Mutating a nanobody against an archaeal HTH domain-containing protein

The target is an HTH domain-containing protein from Archaea: MIDFACKRFDLNEVIKCGLNLTKSDYKILQYLVFESKDVISSEEISKKLKIDVSTAQRSLKKLRDQGLVHRSQINLSPGGYVYVYSAKNRNELKKMILEIVNNWSKKVEDELNSWSKK

The starting nanobody, numbered sequentially rather than by an antibody scheme: QVQLVESGGGLVQAGGSLRLSCAASGRTLSRSVMGWFRQAPGKEREFVAVVLWSGIYTDYAHSVKGRFTISRDNAKNTVYLQMNSLKPEDTAVYYCAVYLIDDSGPPNEYWGQGTQVTVSS

Modelled complex:
């Protein structure tokens, strides 16, 4: 089963929907989790993935707010800094996705169990 | 655990050029940010240039933009600073720095001993 309701299973679509990600959000997440082994700036992400810098910055903020991406600040004393980004652990991503699917399963189960109450 | 060795400093006339090198050893420098700082006599250490691992992102202090170029060679674990159109104001001890990113805390910083650059009128 690729999706619910007679659609083909596609893990990429499950992840995007489950984490409420746009195409750009997911492209950046995939790159950071699976392709990049290094810390990277929003400008480098923009160039590598051919995504507008402002879009990359918005996606990175969203991914950080969801706990999927870590931002490090390097102080360039005096007065300057640079932000670099890295993905959090693959096991944490896996756990988040499975929790979403399990919560859906539990909601279905709870509804079905209400059919038996008297 | 990271040793940094700067080279390429010296005495040069105004308008001249120098190329500084900083070789890093001791451990793998993936996830690293490398940079150059300088300190003139009686002044605080100031930022000069920074380059991220890929070499794509660089940034410069305003006073050196257009004259200095930072680059890195990851196969040699080395960062370079090409300094052109040197001015007497560029006279300082130049320090190499490496920042290793730690997921659980602030970056670990490593500094070289510095190399003297003197620009005469």
């Amino acid at each position: 089963m690729i999706d619910f309701a007679c659609k083909r299973f596609d893990l990429n679509e499950v992840i995007k929907c489950g984490l409420n990600l746009t195409k750009s959000d997911y492209k950046i997440l995939q790159y950071l989790v699976f392709e990049s082994k290094d810390v990277i700036s929003s400008e480098e992400i923009s160039k590598k993935l051919k995504i507008d810098v402002s879009t990359a910055q918005r996606s990175l903020k969203k991914l950080r707010d969801q706990g999927l991406v870590h931002r490090s600040q390097i102080n360039l004393s005096p007065g300057g800094y640079v932000y670099v980004y890295s993905a959090k652990n693959r096991n944490e991503l896996k756990k988040m996705i499975l929790e979403i699917v399990n919560n859906w399963s539990k909601k279905v189960e709870d509804e079905l169990n209400s059919w038996s109450k008297k | 655990q990271v040793q940094l060795v700067e080279s390429g400093g010296g005495l040069v006339q105004a308008g001249g050029s120098l190329r500084l090198s900083c070789a890093a050893s001791g451990r793998t420098l993936s996830r690293s940010v490398m940079g150059w700082f300088r300190q003139a006599p009686g002044k605080e250490r100031e930022f000069v240039a920074v380059v991220l691992w890929s070499g794509i992102y660089t940034d410069y202090a305003h006073s050196v933009k257009g004259r200095f170029t930072i680059s890195r060679d990851n196969a040699k674990n080395t960062v370079y600073l090409q300094m052109n159109s040197l001015k007497p104001e560029d006279t300082a001890v130049y320090y190499c720095a490496v920042y290793l990113i730690d997921d659980s805390g602030p970056p670990n910083e490593y500094w070289g001993q510095g190399t003297q650059v003197t620009v005469s009128s």

All structures and binding effects described here are computed, and none has been measured.

Round 1. R31D/L52I is predicted to weaken binding relative to the starting design. The pair reverses a charge in CDR1 and moves a side-chain branch closer to the backbone in CDR2. Neither the start nor the variant can be placed reliably on the target, so no contacts explain the difference. Both mutations are dropped.

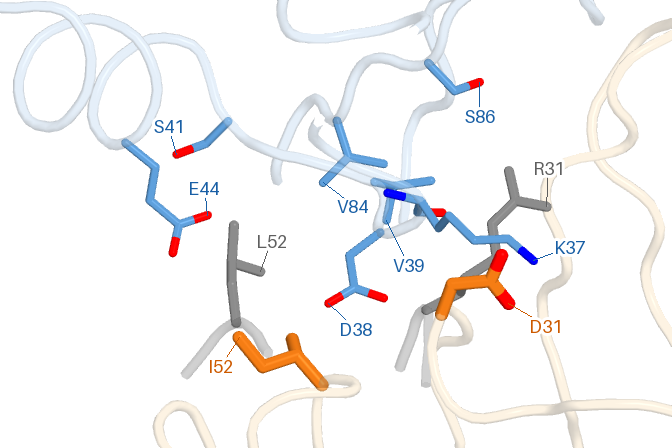
R31D/L52I near target Asp38, Ser41, Glu44 and Ser86, with old side chains in gray, new ones in orange and target residues in blue. The close-ups each come from a single predicted structure, whose polar contacts are dashed; the text counts only contacts that most of the models share.

Round 2. Y99W/P107V, both in CDR3, is computed to be favorable and becomes the best design so far. The nanobody now has a well-defined position, with Trp99 and Val107 both resting against Ile74 on a target strand. A broader ring and a branched aliphatic group plausibly cover that hydrophobic side chain well, though their contributions cannot be separated.

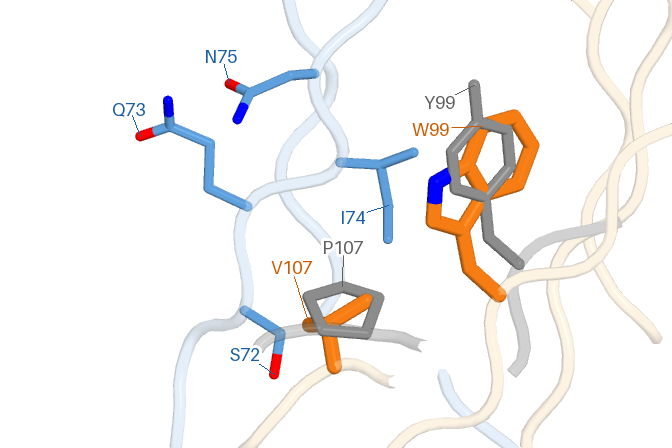
Y99W/P107V with target Ser72, Gln73, Ile74 and Asn75.

Round 3. Y57N/G105I is expected to reduce affinity sharply, and the binding mode becomes uncertain. In CDR2, Tyr57 lies across target Ser41, Glu43, Glu44 and Val82, a surface too wide for asparagine to cover. In CDR3, the Gly105 backbone hydrogen-bonds to target Ser72, an approach that bulky isoleucine might obstruct. Either change could be responsible, and neither is kept.

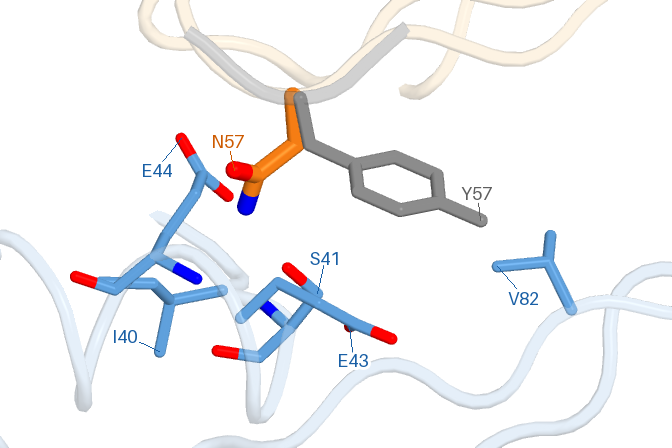
Y57N laid onto the earlier design's pose, beside target Ser41, Glu43, Glu44 and Val82.

Round 4. With W53P, the nanobody is predicted to bind more tightly, and the mutation is carried forward. Trp53 in CDR2 contacts target Asp38, whereas the much smaller proline sits against both Asp38 and Val39. A compact, rigid ring probably fits this target loop more closely. The gain comes even though binder Gly105 loses its backbone hydrogen bond to target Ser72.

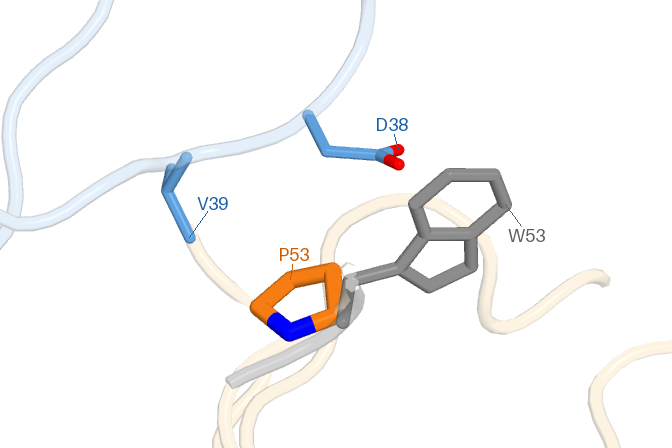
W53P next to target Asp38 and Val39.

Round 5. L52F is computed to be strongly unfavorable, so leucine stays. Leu52 in CDR2 nestles against target Ile40, Ser41 and Val84. Phenylalanine keeps these contacts and reaches target Val82, while binder Ile101 picks up target Val84 and binder Arg31 loses its hydrogen bond to target Ser86. The added contacts do not explain so large a setback, but the ring may nudge neighboring loops out of their preferred fit.

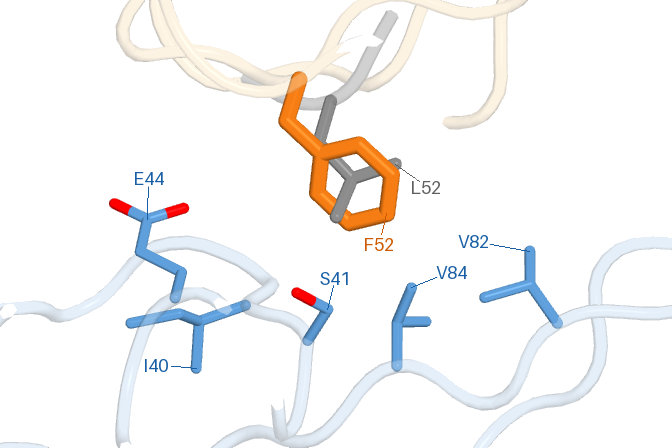
L52F among target Ile40, Ser41, Glu44, Val82 and Val84.

Round 6. I101N is predicted to weaken binding greatly and is discarded. Ile101 in CDR3 leans on target Val39, and with asparagine there the complex no longer has a dependable arrangement. The two side chains are similar in size, which points to polarity as the problem: an amide pressed against valine would give up water without finding a hydrogen-bond partner.

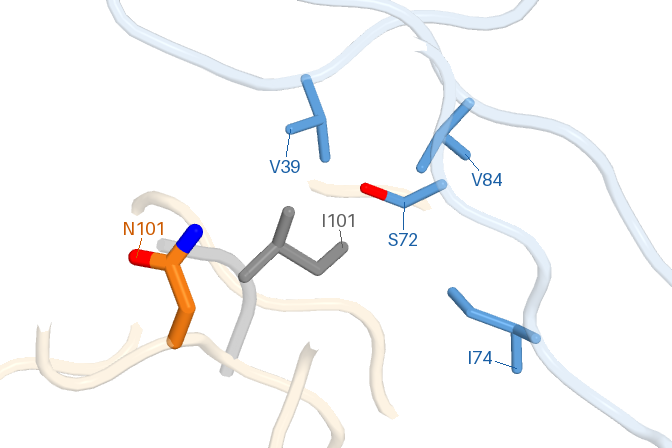
I101N laid onto the earlier design's pose, with target Val39, Ser72, Ile74 and Val84.

Round 7. For R31L/W99Y/I101N, the expected result is a large reduction in affinity, and the set is rejected. It removes the side chain that lets binder Arg31 hydrogen-bond to target Ser86, shrinks the ring over target Ile74 and puts an amide beside target Val39. No reliable placement emerges. Since I101N does that alone, this round says little about the other two mutations.

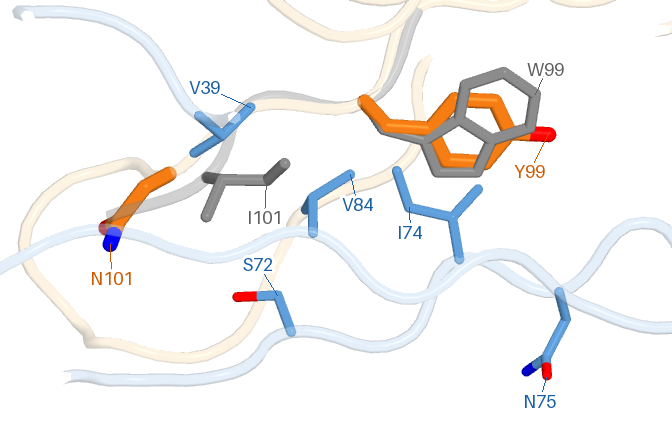
W99Y and I101N laid onto the earlier design's pose, near target Val39, Ile74 and Val84.

Round 8. The S54R/V107M variant is predicted to bind far more weakly and is set aside. Ser54 in CDR2 hydrogen-bonds to target Glu44, while arginine instead forms a salt bridge with target Asp38 and a hydrogen bond to target Tyr31. Binder Val107 only grazes target Ser72 and Gln73, and methionine settles on target Ile74. Meanwhile, binder Arg31 trades target Ser86 for the backbone of target Lys37. The new contacts look attractive, but may come at the cost of a better original fit.

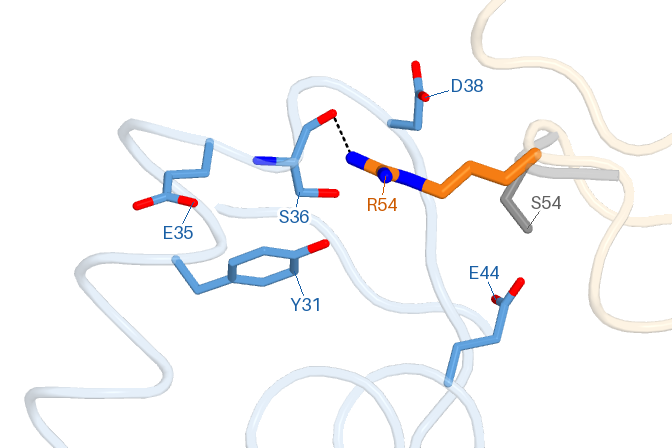
S54R with target Tyr31, Asp38 and Glu44.

Round 9. L52K/W99F is computed to be highly unfavorable, and neither mutation is retained. Lysine leaves the leucine's site on target Ile40, Ser41 and Val84. It lies along target Asp38 and Val39, hydrogen-bonds to the Val39 backbone and forms a salt bridge with target Glu44. Binder Ser54 and Tyr57 gain contacts with target Asp38 while losing Glu44 and Glu43, respectively, and binder Pro53 comes off target Val39. Phe99 still meets target Ile74, so the rearranged CDR2 is the likelier cause, although the smaller ring may contribute.

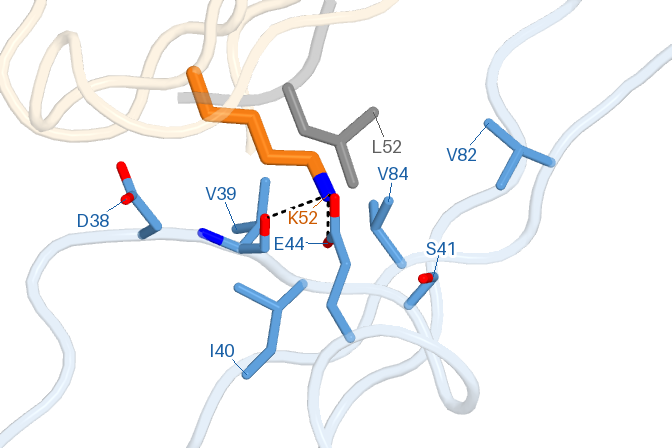
L52K with target Asp38, Val39, Ser41, Glu44 and Val84.

Round 10. R31K/V33Y/L52R is expected to reduce affinity substantially, leaving the best design so far unchanged. The variant's position on the target is unresolved. Before the changes, binder Arg31 bonds to target Ser86, Val33 in CDR1 touches target Ile74, and Leu52 covers target Ile40, Ser41 and Val84. Tyrosine could crowd the Ile74 contact and arginine could bring charge into a largely nonpolar site, but neither is tested alone.

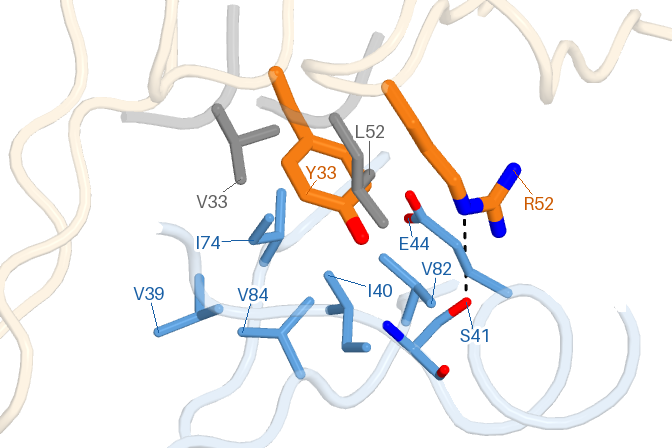
V33Y and L52R near target Ile40, Ser41, Ile74 and Val84.

Round 11. S54D/Y57N/D103P is predicted to weaken binding and is not adopted. Asp54 replaces a hydrogen bond to target Glu44 with a nearby negative charge, which should be repulsive. Asn57 does hydrogen-bond to Glu44, but gives up the tyrosine's broad contact with target Glu43 and Glu44. In CDR3, Asp103 has no stable partner and proline merely brushes target Ser86. Binder Arg31 also loses target Ser86, and binder Leu52 loses target Ile40.

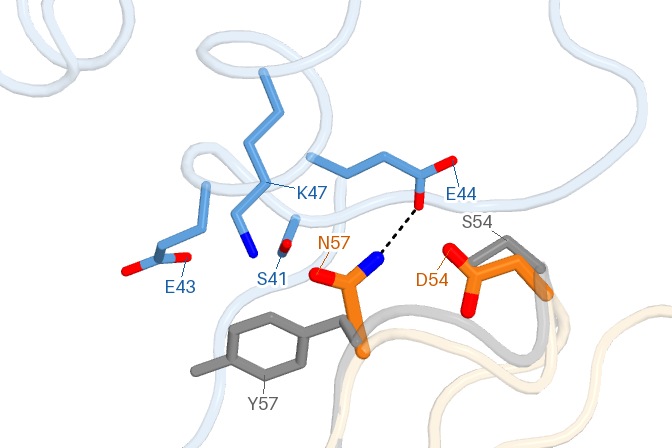
S54D and Y57N beside target Ser41, Glu43, Glu44 and Lys47.

Round 12. With R31G/S54F/W99L, the design is predicted to bind much more weakly, so all three are dropped. Glycine and phenylalanine lack the side-chain groups that hydrogen-bond to target Ser86 and Glu44, and leucine offers target Ile74 less surface than tryptophan does. The variant finds no trustworthy docking position, and the blame cannot be assigned to any one change.

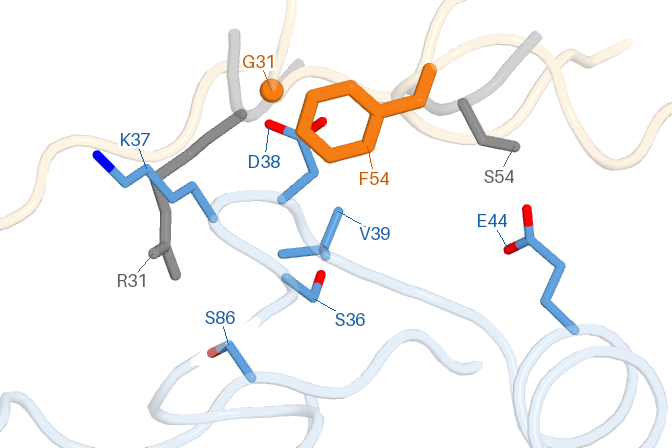
R31G and S54F laid onto the earlier design's pose, with target Asp38, Glu44 and Ser86.

Round 13. I101V/S104D/E109R, all in CDR3, is expected to enhance affinity and gives the new best design so far. Val101 preserves the hydrophobic contact with target Val39, and binder Trp99 now reaches target Leu76. Neither Ser104 nor Glu109 has a steady partner beforehand; Asp104 ends up near the like-charged target Glu92, and Arg109 just skims target Asn75. Binder Arg31 loses target Ser86, and binder Leu52 loses target Ile40. Better seating of the tryptophan may outweigh these costs, but no single mutation can be credited.

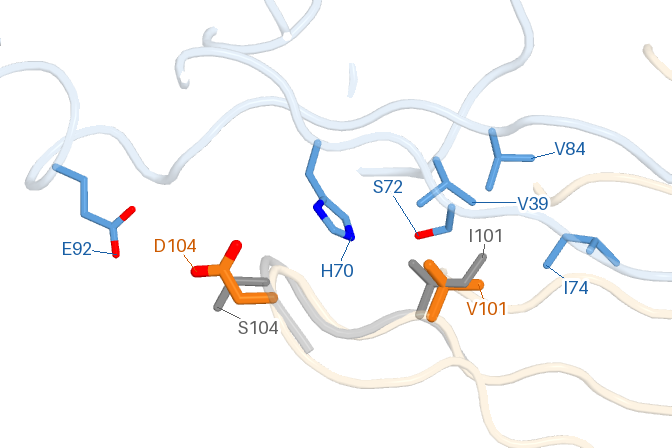
I101V and S104D with target Val39, His70, Ser72 and Glu92.

Round 14. I56L is computed to be roughly neutral, and isoleucine stays. This CDR2 residue makes only glancing contact with target Glu44 and Lys47, and leucine likewise just brushes Glu44. Swapping similar side chains at the rim of the interface probably changes little buried surface.

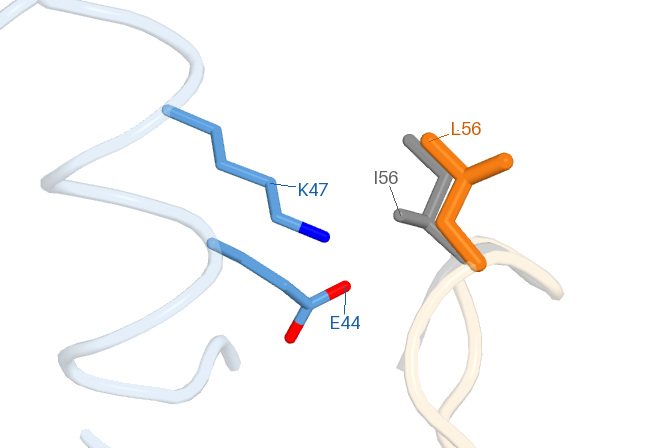
I56L near target Glu44 and Lys47.

Round 15. L100R/P106R is predicted to strengthen binding, and both mutations are kept. Neither CDR3 position has a lasting target contact before or after. Elsewhere, the binder's Asp104 backbone gains a hydrogen bond to target His70, the Gly105 backbone regains target Ser72, and Arg31 regains target Ser86. The benefit therefore seems indirect, perhaps because removing a proline lets the loop settle along the target strand.

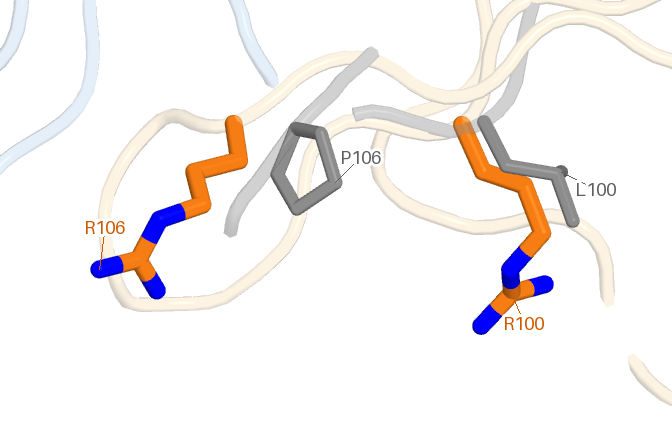
L100R and P106R, with no target residue close enough to be drawn.

Round 16. V33L/R109K is expected to reduce affinity markedly and is left out. Leu33 contacts target Ile74 just as valine does, Lys109 loses the arginine's faint touch on target Asn75, and binder Arg31 loses its backbone hydrogen bond to target Asp38. These modest differences do not fully account for the drop. One possibility is that the longer leucine pushes CDR1 away from the target.

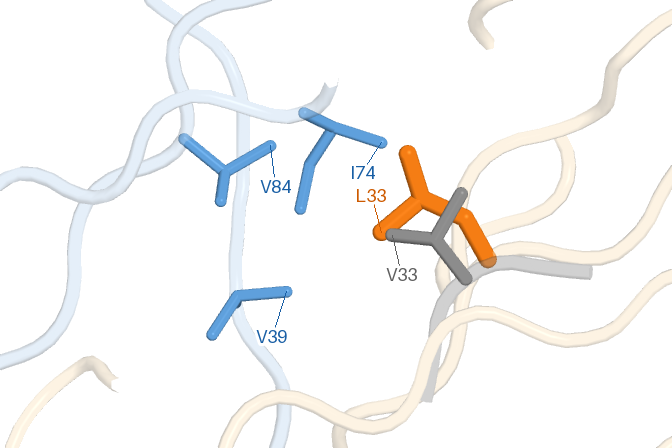
V33L with target Val39, Ile74 and Val84.

Round 17. L52Y/P53M is computed to be unfavorable and is not carried forward. Tyr52 keeps the leucine's contacts with target Ser41 and Val84 but exchanges Glu44 for Val82. Met53 holds target Asp38 and lets go of Val39. Binder Tyr57 also loses target Val82, and binder Val107 loses target Ile74. The new ring may be displacing Tyr57, although the loss of proline could matter as well.

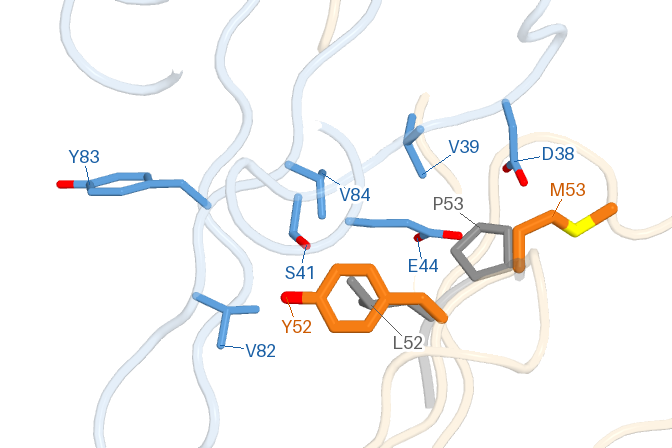
L52Y/P53M with target Asp38, Val39, Ser41, Glu44, Val82 and Val84.

The best design overall is the one from round 15, carrying W53P/Y99W/L100R/I101V/S104D/P106R/P107V/E109R. It is predicted to bind far more tightly than the start, with a confidently modelled interface: QVQLVESGGGLVQAGGSLRLSCAASGRTLSRSVMGWFRQAPGKEREFVAVVLPSGIYTDYAHSVKGRFTISRDNAKNTVYLQMNSLKPEDTAVYYCAVWRVDDDGRVNRYWGQGTQVTVSS

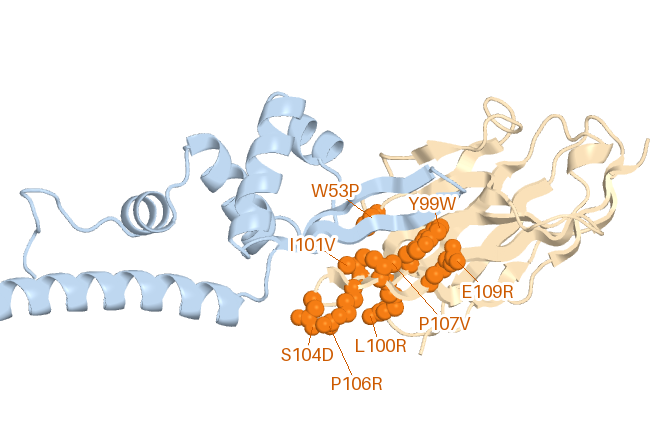
The whole final complex, with the target in pale blue, the binder in pale orange and side chains that differ from the start as orange spheres.

Against this target, the predictions favor hydrophobic cover for the strand bearing Ile74 and Leu76. Binder Val33, Trp99 and Val107 surround target Ile74, while Trp99, Val50 and framework residues Phe37 and Phe47 meet target Leu76. Target Val39 is best served by compact nonpolar partners: proline at binder position 53, and valine or isoleucine at 101. Around target Ser41, Glu43, Glu44, Val82 and Val84, the preferred binder residues are a mid-sized aliphatic Leu52, a small hydrogen-bond donor in Ser54 and a broad aromatic Tyr57.

The favored design also hydrogen-bonds through the backbone of binder residues 103 to 105 to target His70 and Ser72, so CDR3 positions that never touch the target may still matter by shaping that loop. Binder Arg31 links target Asp38 and Ser86, although its Ser86 bond is not required for every predicted gain.

The clearest things to avoid, each computed to be very costly alone, are phenylalanine at binder position 52 and asparagine at 101. Combined mutations also argue, less directly, against larger residues at 33, charges at 52 or 54, and shrinking Tyr57 or Trp99. Both variants that add a salt bridge to target Asp38 or Glu44 are predicted to bind far more weakly, so preserving the close nonpolar fit looks more useful than pairing with the target's acidic residues.